The binder covers a surface of a bacterial QdtA-type sugar 3,4-ketoisomerase cupin protein that is made up of several loops and a helix near the C-terminus. It is an 80-residue minibinder with three helices.

Target sequence: MTKQFARVVLKTFTNRGFNLTPVELQDQVPFAVRRIYYLDNLTPGTKTGEHCHFVEEEFFIQAKGSSVAVIDRGQGKEEIPLQGPSEAIYVPNYVWHGFKDASPDCLIIALSSTNYSPDRGDYQENYDEYLKARDENFKPVRLV

Starting binder sequence: SWRETAFLMHAGNYLKAVRDGEAGPEEERAALRAMRRLRRGFDPDDVAYLRRMARKLVKVSGLTPAQAERFSRLVEAVLR

Modelled complex:
Amino acid sequence: MTKQFARVVLKTFTNRGFNLTPVELQDQVPFAVRRIYYLDNLTPGTKTGEHCHFVEEEFFIQAKGSSVAVIDRGQGKEEIPLQGPSEAIYVPNYVWHGFKDASPDCLIIALSSTNYSPDRGDYQENYDEYLKARDENFKPVRLV
Amino acid sequence: SWRETAFLMHAGNYLKAVRDGEAGPEEERAALRAMRRLRRGFDPDDVAYLRRMARKLVKVSGLTPAQAERFSRLVEAVLR
Repeated sequence: MTKQFARVVLKTFTNRGFNLTPVELQDQVPFAVRRIYYLDNLTPGTKTGEHCHFVEEEFFIQAKGSSVAVIDRGQGKEEIPLQGPSEAIYVPNYVWHGFKDASPDCLIIALSSTNYSPDRGDYQENYDEYLKARDENFKPVRLV
Repeated sequence: SWRETAFLMHAGNYLKAVRDGEAGPEEERAALRAMRRLRRGFDPDDVAYLRRMARKLVKVSGLTPAQAERFSRLVEAVLR
């Protein structure tokens, strides 16, 4: 069963003295999490990601501040604004993705289905090769 | 090359299905068909590269030994 890219709006609960935004892994994250990492202190103009994976699935949470996710799932690049603390995206292994336009306080938390390897064998970083491979072998997802 | 990327996309999708307990005979047949179609265009250096890349995918994927063997057998059936 092929899982699709999705936007997710998490629930934030307001309490005295703090806000709580839980992520219920069993219900809201469509894969077993093997790794968590986060991105912060992005300098102005920094772009990050800009790849797809052969196996890795990811769930990205805009935990604080804002950014713009740039994804391609078959219709060319799309820009998806993300505002913390409640907005997230699920990115399956065949979807090109990256982030830009991070606010100064941007914090992105990532949940991953794979473990880290320095050999980067799970990465496709060449957009033109990605497009040709996808267009020749997979049907684009149509946006309506 | 895009053909190698396409091969690895099909391999990665099959690996994910094996990991998740969703790889039945139909999924196996579909993966073999797609990967064998692409195989015809690969020279020995391409094959060596793809073997190395398939091993890298296994390394990060959290497969049981049986799952890793099942995936690796499919890849070798195509690349030999």

Structures and outcomes here are computed, not measured, so every statement about binding is a prediction from a modelled interface.

At the start, binder helix 1 lies along target F54, V55, E57, N93 and the helix around A133. Binder helix 3 meets target F54, V55 and the loop from T114 to D122. Each variant mutates the parent sequence, meaning the best binder so far, and is compared with it.

M53K leaves predicted affinity about the same. In helix 3, the lysine rests against target G121 as the methionine does and adds a hydrogen bond to its backbone, with no evident benefit. The parent sequence keeps M53.

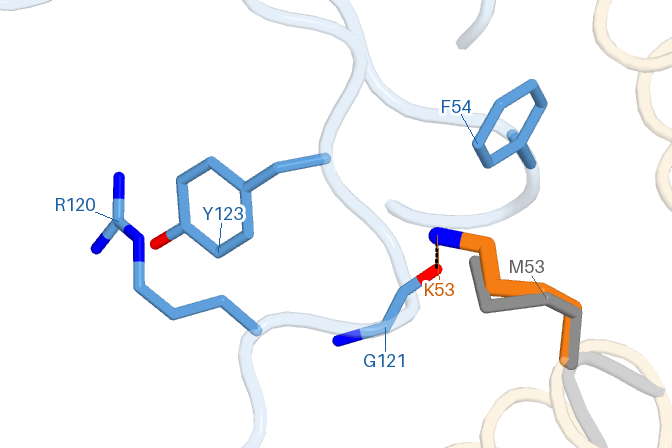
M53K near target F54, R120, G121 and Y123, with the old side chain gray, the new one orange and target residues blue. Dashes in these pictures mark polar contacts in a single prediction; some don't hold up in repeat predictions, and the text doesn't count them.

L8K/N13S/R19H/L38N is predicted to bind far more weakly. Binder K8 still meets target F54, and S13 hydrogen-bonds to target Y94 instead of N93. Histidine at 19 loses the salt bridge to target E57, a plausible cost, though the four mutations cannot be separated.

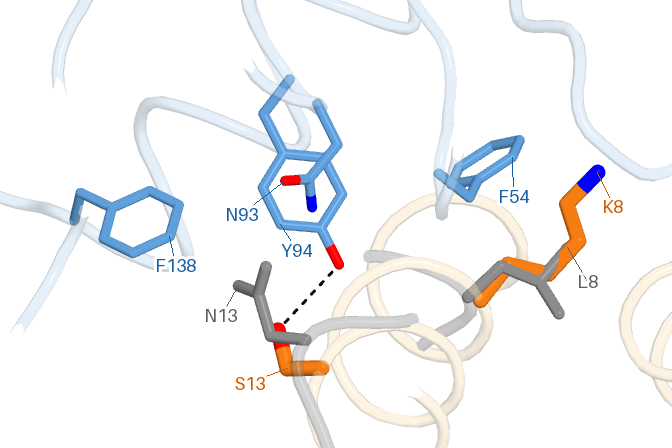
N13S and L8K with target F54, N93, Y94 and F138.

With K16V, the modelled interaction gets stronger. The helix 1 lysine lies against target E57 and hydrogen-bonds to N93, while valine gives up both and packs on target V55. A small hydrophobic group seems to suit this spot better than a long charged one. K16V enters the parent sequence.

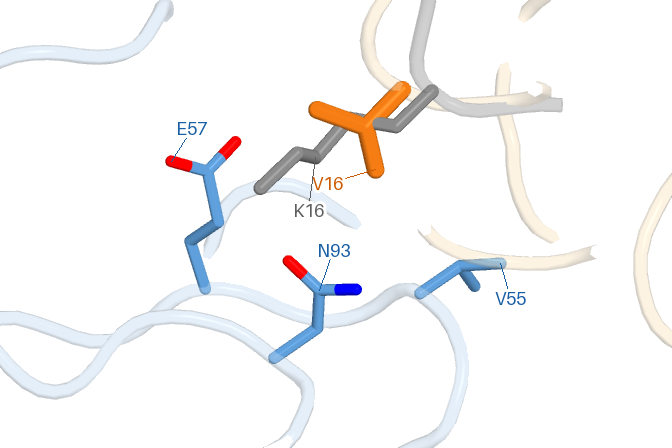
K16V with target V55, E57 and N93.

L15R makes the modelled interface deteriorate sharply. Arginine still reaches target V55, but probably pays for bringing a charge to a nonpolar contact. Helix 3 changes too: binder S61 gains hydrogen bonds to target R34 and N115, while L57 leaves target V55 and V60 loses its backbone bond to N115. The leucine stays.

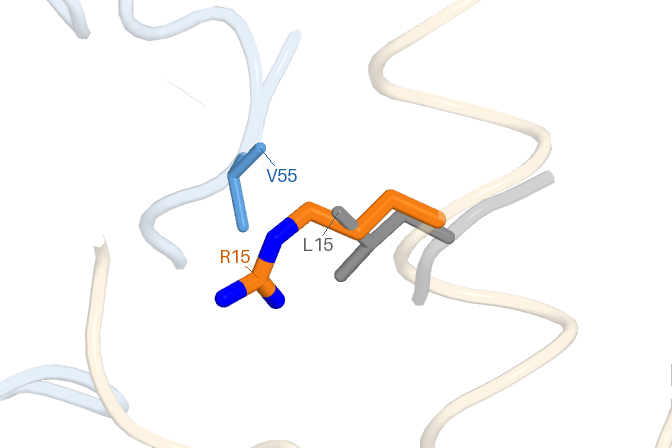
L15R beside target V55.

Predicted affinity is lower for T5K/L8M/H10T. Binder M8 and T10 keep their predecessors' contacts with target F54 and N137. Lysine at 5 forms a salt bridge with target E129, but loses threonine's hydrogen bond to Q124 and its packing on A133. That may be a poor exchange, and the variant is dropped.

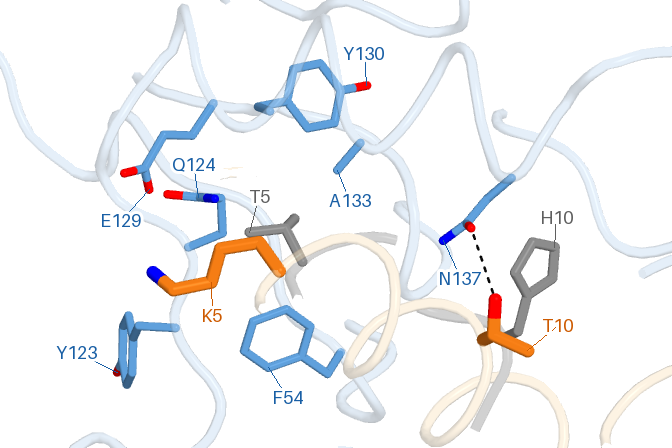
T5K and H10T with target F54, Q124, E129, A133 and N137.

S1I/E22D/L38M/K56E is much less likely to bind, by the model. It cannot be placed reliably on the target, so its contacts are unknown. Of the four positions, only binder K56 has a firm contact in the parent sequence, with target D119 and G121. A glutamate there might be repelled by D119.

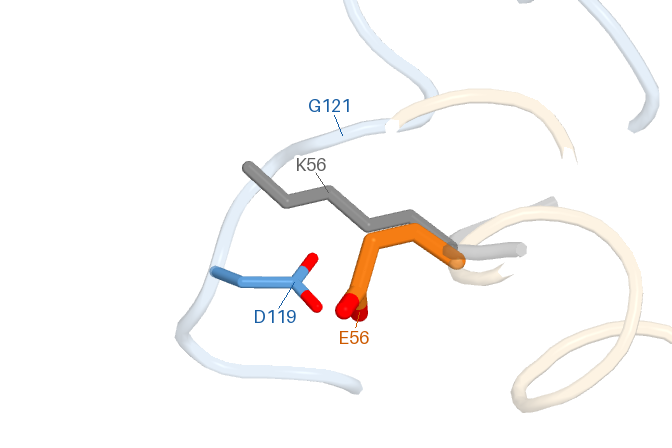
K56E by target D119 and G121, with the variant laid onto the earlier design's pose.

For T5R/N13Q/E27D/L57F, the modelled interaction gets weaker. Like lysine, arginine at 5 pairs with target E129 at the expense of the Q124 hydrogen bond and the A133 contact. Binder Q13 no longer hydrogen-bonds to target N93, and M9 loses target F54 and Y130. Binder F57 keeps target F54 and V55 but not D122. The losses along helix 1 may be what counts.

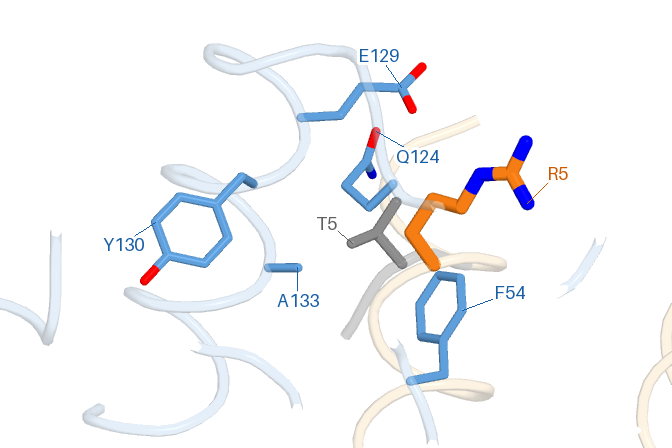
T5R with target F54, Q124, E129, Y130 and A133.

M9F/H10A/V60N is predicted to bind more weakly. Phenylalanine at 9 reaches target C52 and N137 but leaves Y94, and alanine at 10 cannot keep the hydrogen bond to N137. In helix 3, asparagine at 60 bonds to target S117, giving up both the packing on T114 and the backbone bond to N115. The new contacts apparently do not repay these losses.

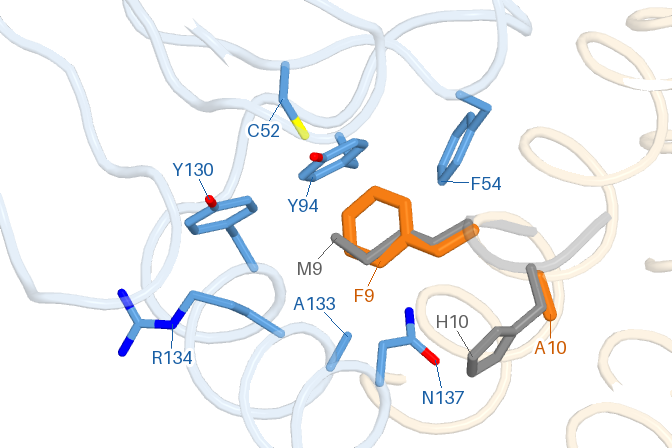
M9F and H10A with target C52, F54, Y94, Y130, A133 and N137.

G12A/V16L/R19K/E27Q brings a large fall in predicted affinity. Binder A12 now packs on target F54 and L16 extends to N93, so the added bulk could be crowding helix 1. Lysine at 19 keeps the positive charge, yet bonds to the backbone of target S113 instead of pairing with E57.

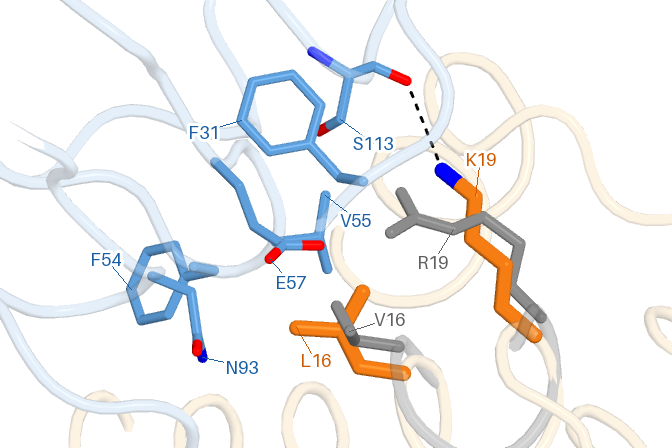
V16L and R19K with target F54, V55, E57, N93 and S113.

With A30R/L57F/V60I/S61A, the modelled interface improves. Isoleucine at 60 keeps target T114 and the backbone bond to N115, and its extra carbon accompanies a new contact with D122. That is the contact lost at binder position 57, where phenylalanine covers target F54 and V55. Binder R19 adds a bond to the target S113 backbone, while R30 and A61 make no firm contact. L57F also occurs in a weaker variant, so the credit belongs to the set, and all four are carried forward.

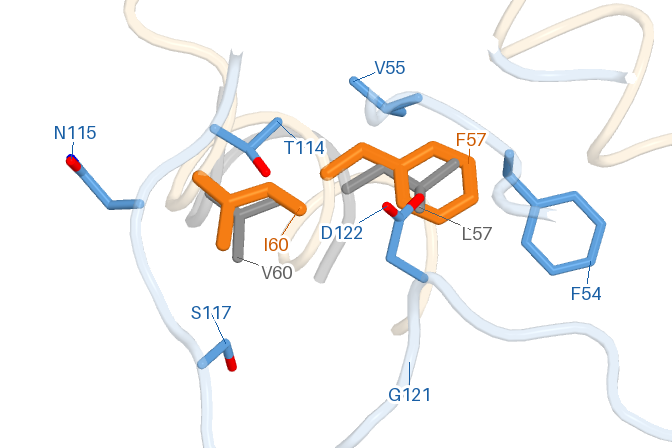
V60I and L57F with target F54, V55, T114, N115 and D122.

S1Y/R19H/G62V is less likely to bind, by the model. Valine at 62, in the loop after helix 3, gains packing on target R34, and Y1 only grazes target E129. Histidine at 19, shorter and mostly neutral, loses both the E57 salt bridge and the S113 hydrogen bond, which is the likeliest cost.

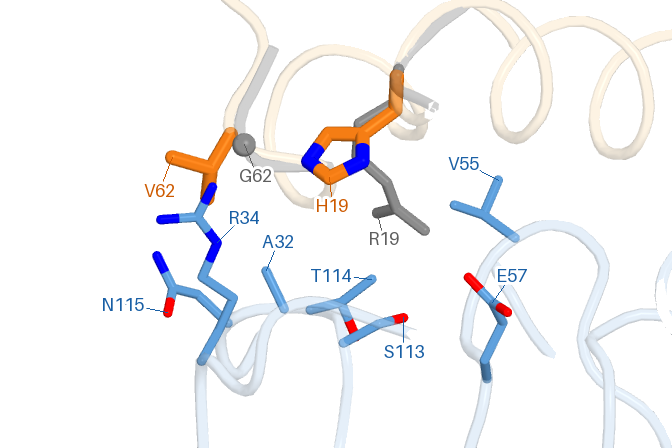
R19H and G62V with target R34, E57 and S113.

G12N/V16I/I60V/G62P is predicted to bind much more weakly, and the model finds no dependable arrangement for the complex. Binder G12 sits close to target F54, V55 and N93, where asparagine may not fit, and proline at 62 could strain the loop. With no contacts to inspect, both ideas are conjecture.

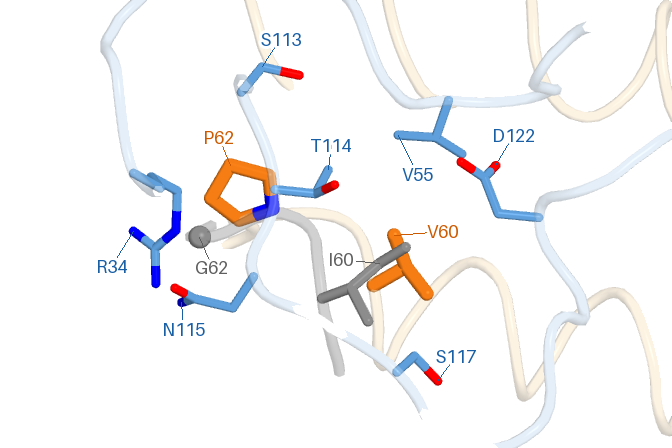
I60V and G62P with target R34, T114, N115 and D122.

The modelled interaction gets far weaker with T5N/H10L/F57M/A61S. Asparagine at 5 keeps only target F54, losing Q124 and A133, and leucine at 10 meets target N137 rather than F138. Methionine at 57 holds target V55 but not F54. Thinner contact from two helices at once may explain the drop.

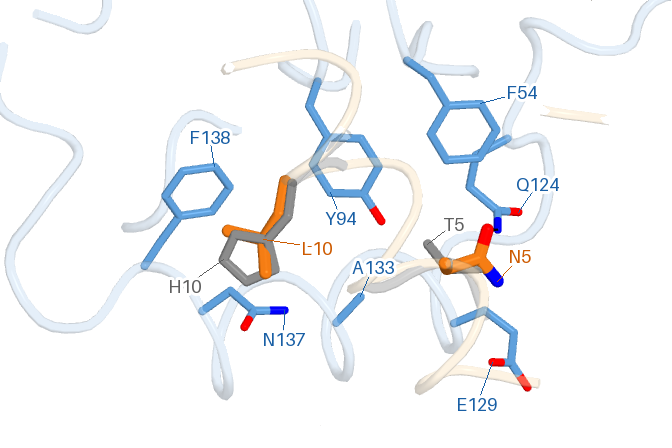
T5N and H10L with target F54, Q124, A133, N137 and F138.

L8P/L15A/F57V/I60L also lowers predicted affinity greatly. Binder A15 is too short to reach target V55, V57 no longer touches F54, and L60 loses T114 and the backbone bond to N115. Proline at 8 still meets target F54, but is likely to disturb helix 1.

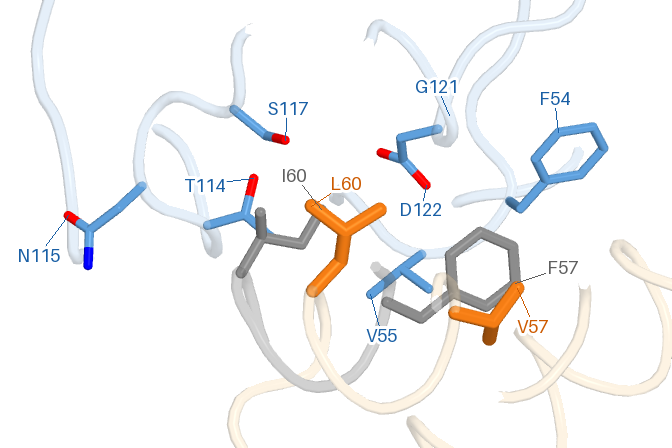
I60L and F57V with target F54, V55, T114, N115 and D122.

A6I/L8A/G62A is predicted to bind more tightly. Binder I6 packs on target A133, A8 still meets F54, and A62 gains contact with R34. Helix 1 seems to resettle: M9 adds target E136 and N137 and H10 hydrogen-bonds to E136, while T5 loses target F54 and Q124. No mutation can be singled out, and all three join the parent sequence.

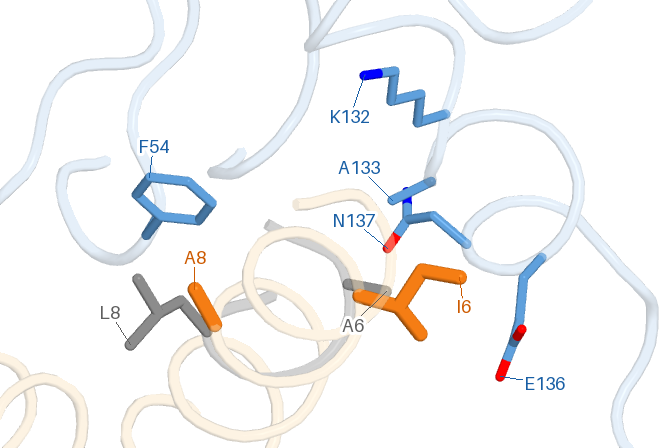
A6I and L8A with target F54, A133, E136 and N137.

A17I/R33Y/A62M is far less likely to bind, by the model, and its position on the target is uncertain. Tyrosine at 33 removes a positive charge near target R142, which would be expected to help. Methionine may be too large beside target R34, or isoleucine may fit poorly at binder position 17, but there are no contacts to decide.

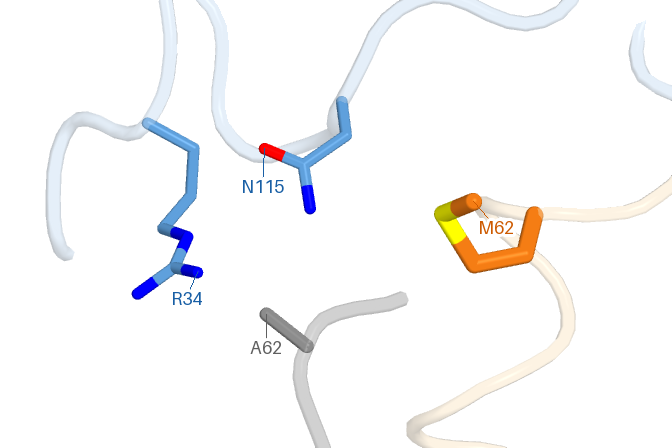
A62M by target R34 and N115, with the variant laid onto the earlier design's pose.

E27S/R30Y/R33W makes little difference to predicted affinity. In helix 2, Y30 packs on target P140 in place of V141, and W33 replaces the like-charge approach to R142 with packing on V141 and L143. Binder R19 meanwhile loses its bond to target S113. Aromatic residues seem tolerated at this edge, but the parent sequence is unchanged.

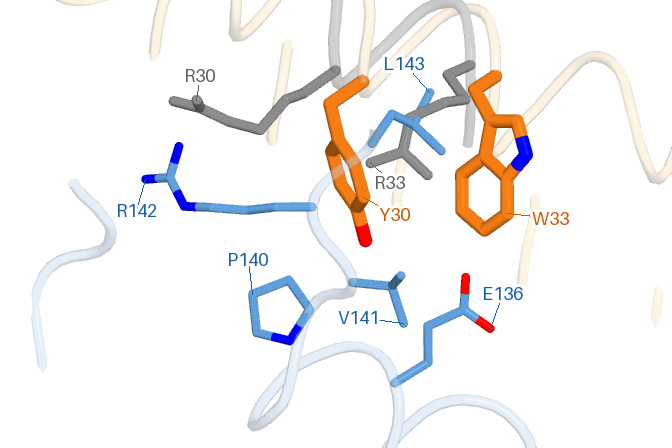
R30Y and R33W with target P140, V141, R142 and L143.

With A17Y, the modelled interface deteriorates badly. Neither residue makes a lasting contact with the target. Binder R19 loses its bond to target S113 and nears the positive K3, but the preceding variant does the same at no clear cost, so the contacts do not explain the result. The large ring may upset the binder's own packing. The alanine stays.

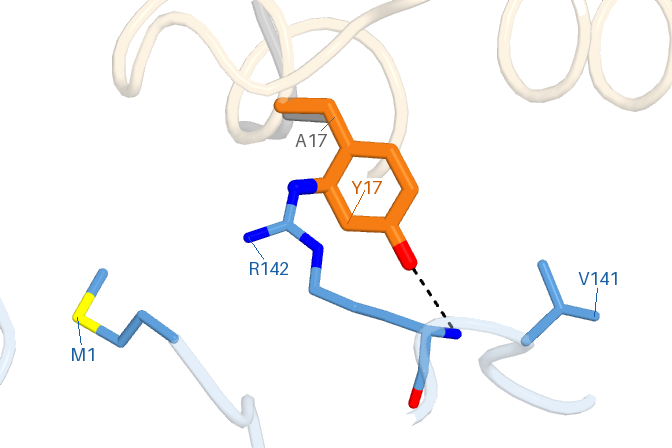
A17Y with target M1, V141 and R142.

The best design overall carries A6I/L8A/K16V/A30R/L57F/V60I/S61A/G62A. It has a confidently modelled interface and is predicted to bind far more tightly than the starting binder.

Final binder sequence: SWRETIFAMHAGNYLVAVRDGEAGPEEERRALRAMRRLRRGFDPDDVAYLRRMARKFVKIAALTPAQAERFSRLVEAVLR

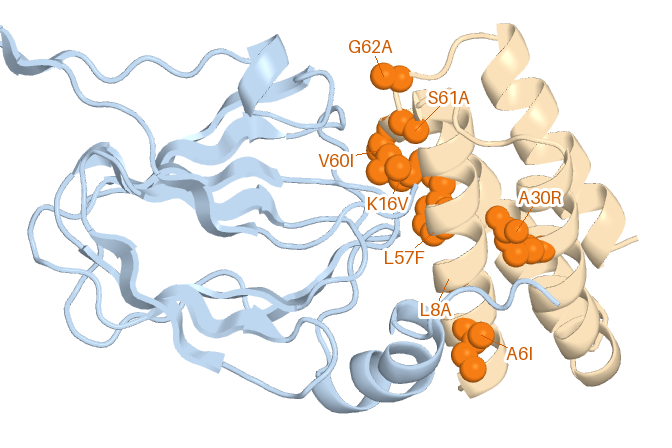
The whole final complex, with the target pale blue, the binder pale orange and side chains that differ from the start as orange spheres.

The predictions favor nonpolar cover for target F54 and V55, supplied by binder A8, L15, V16 and F57. Single mutations support valine over lysine at 16 and leucine over arginine at 15, while most other preferences are inferred from combined mutations. Along the target helix, the model favors hydrophobic I6 and M9 against A133, with binder H10 and N13 hydrogen-bonding to target E136, N137 and N93. Arginine at binder position 19 pairs with target E57 and bonds to the S113 backbone, and every variant replacing it has lower predicted affinity. On the other side, the model favors isoleucine at 60 against target T114 and D122, its backbone bonded to N115, with lysine at 56 by target D119 and alanine at 62 by target R34.

The predictions argue against a charge at binder position 15, bulk at 17 and, less certainly, any side chain at 12, a long basic residue at 5 or an acid at 56. An extra hydrogen bond from position 53 or aromatic packing from helix 2 brings no clear predicted gain.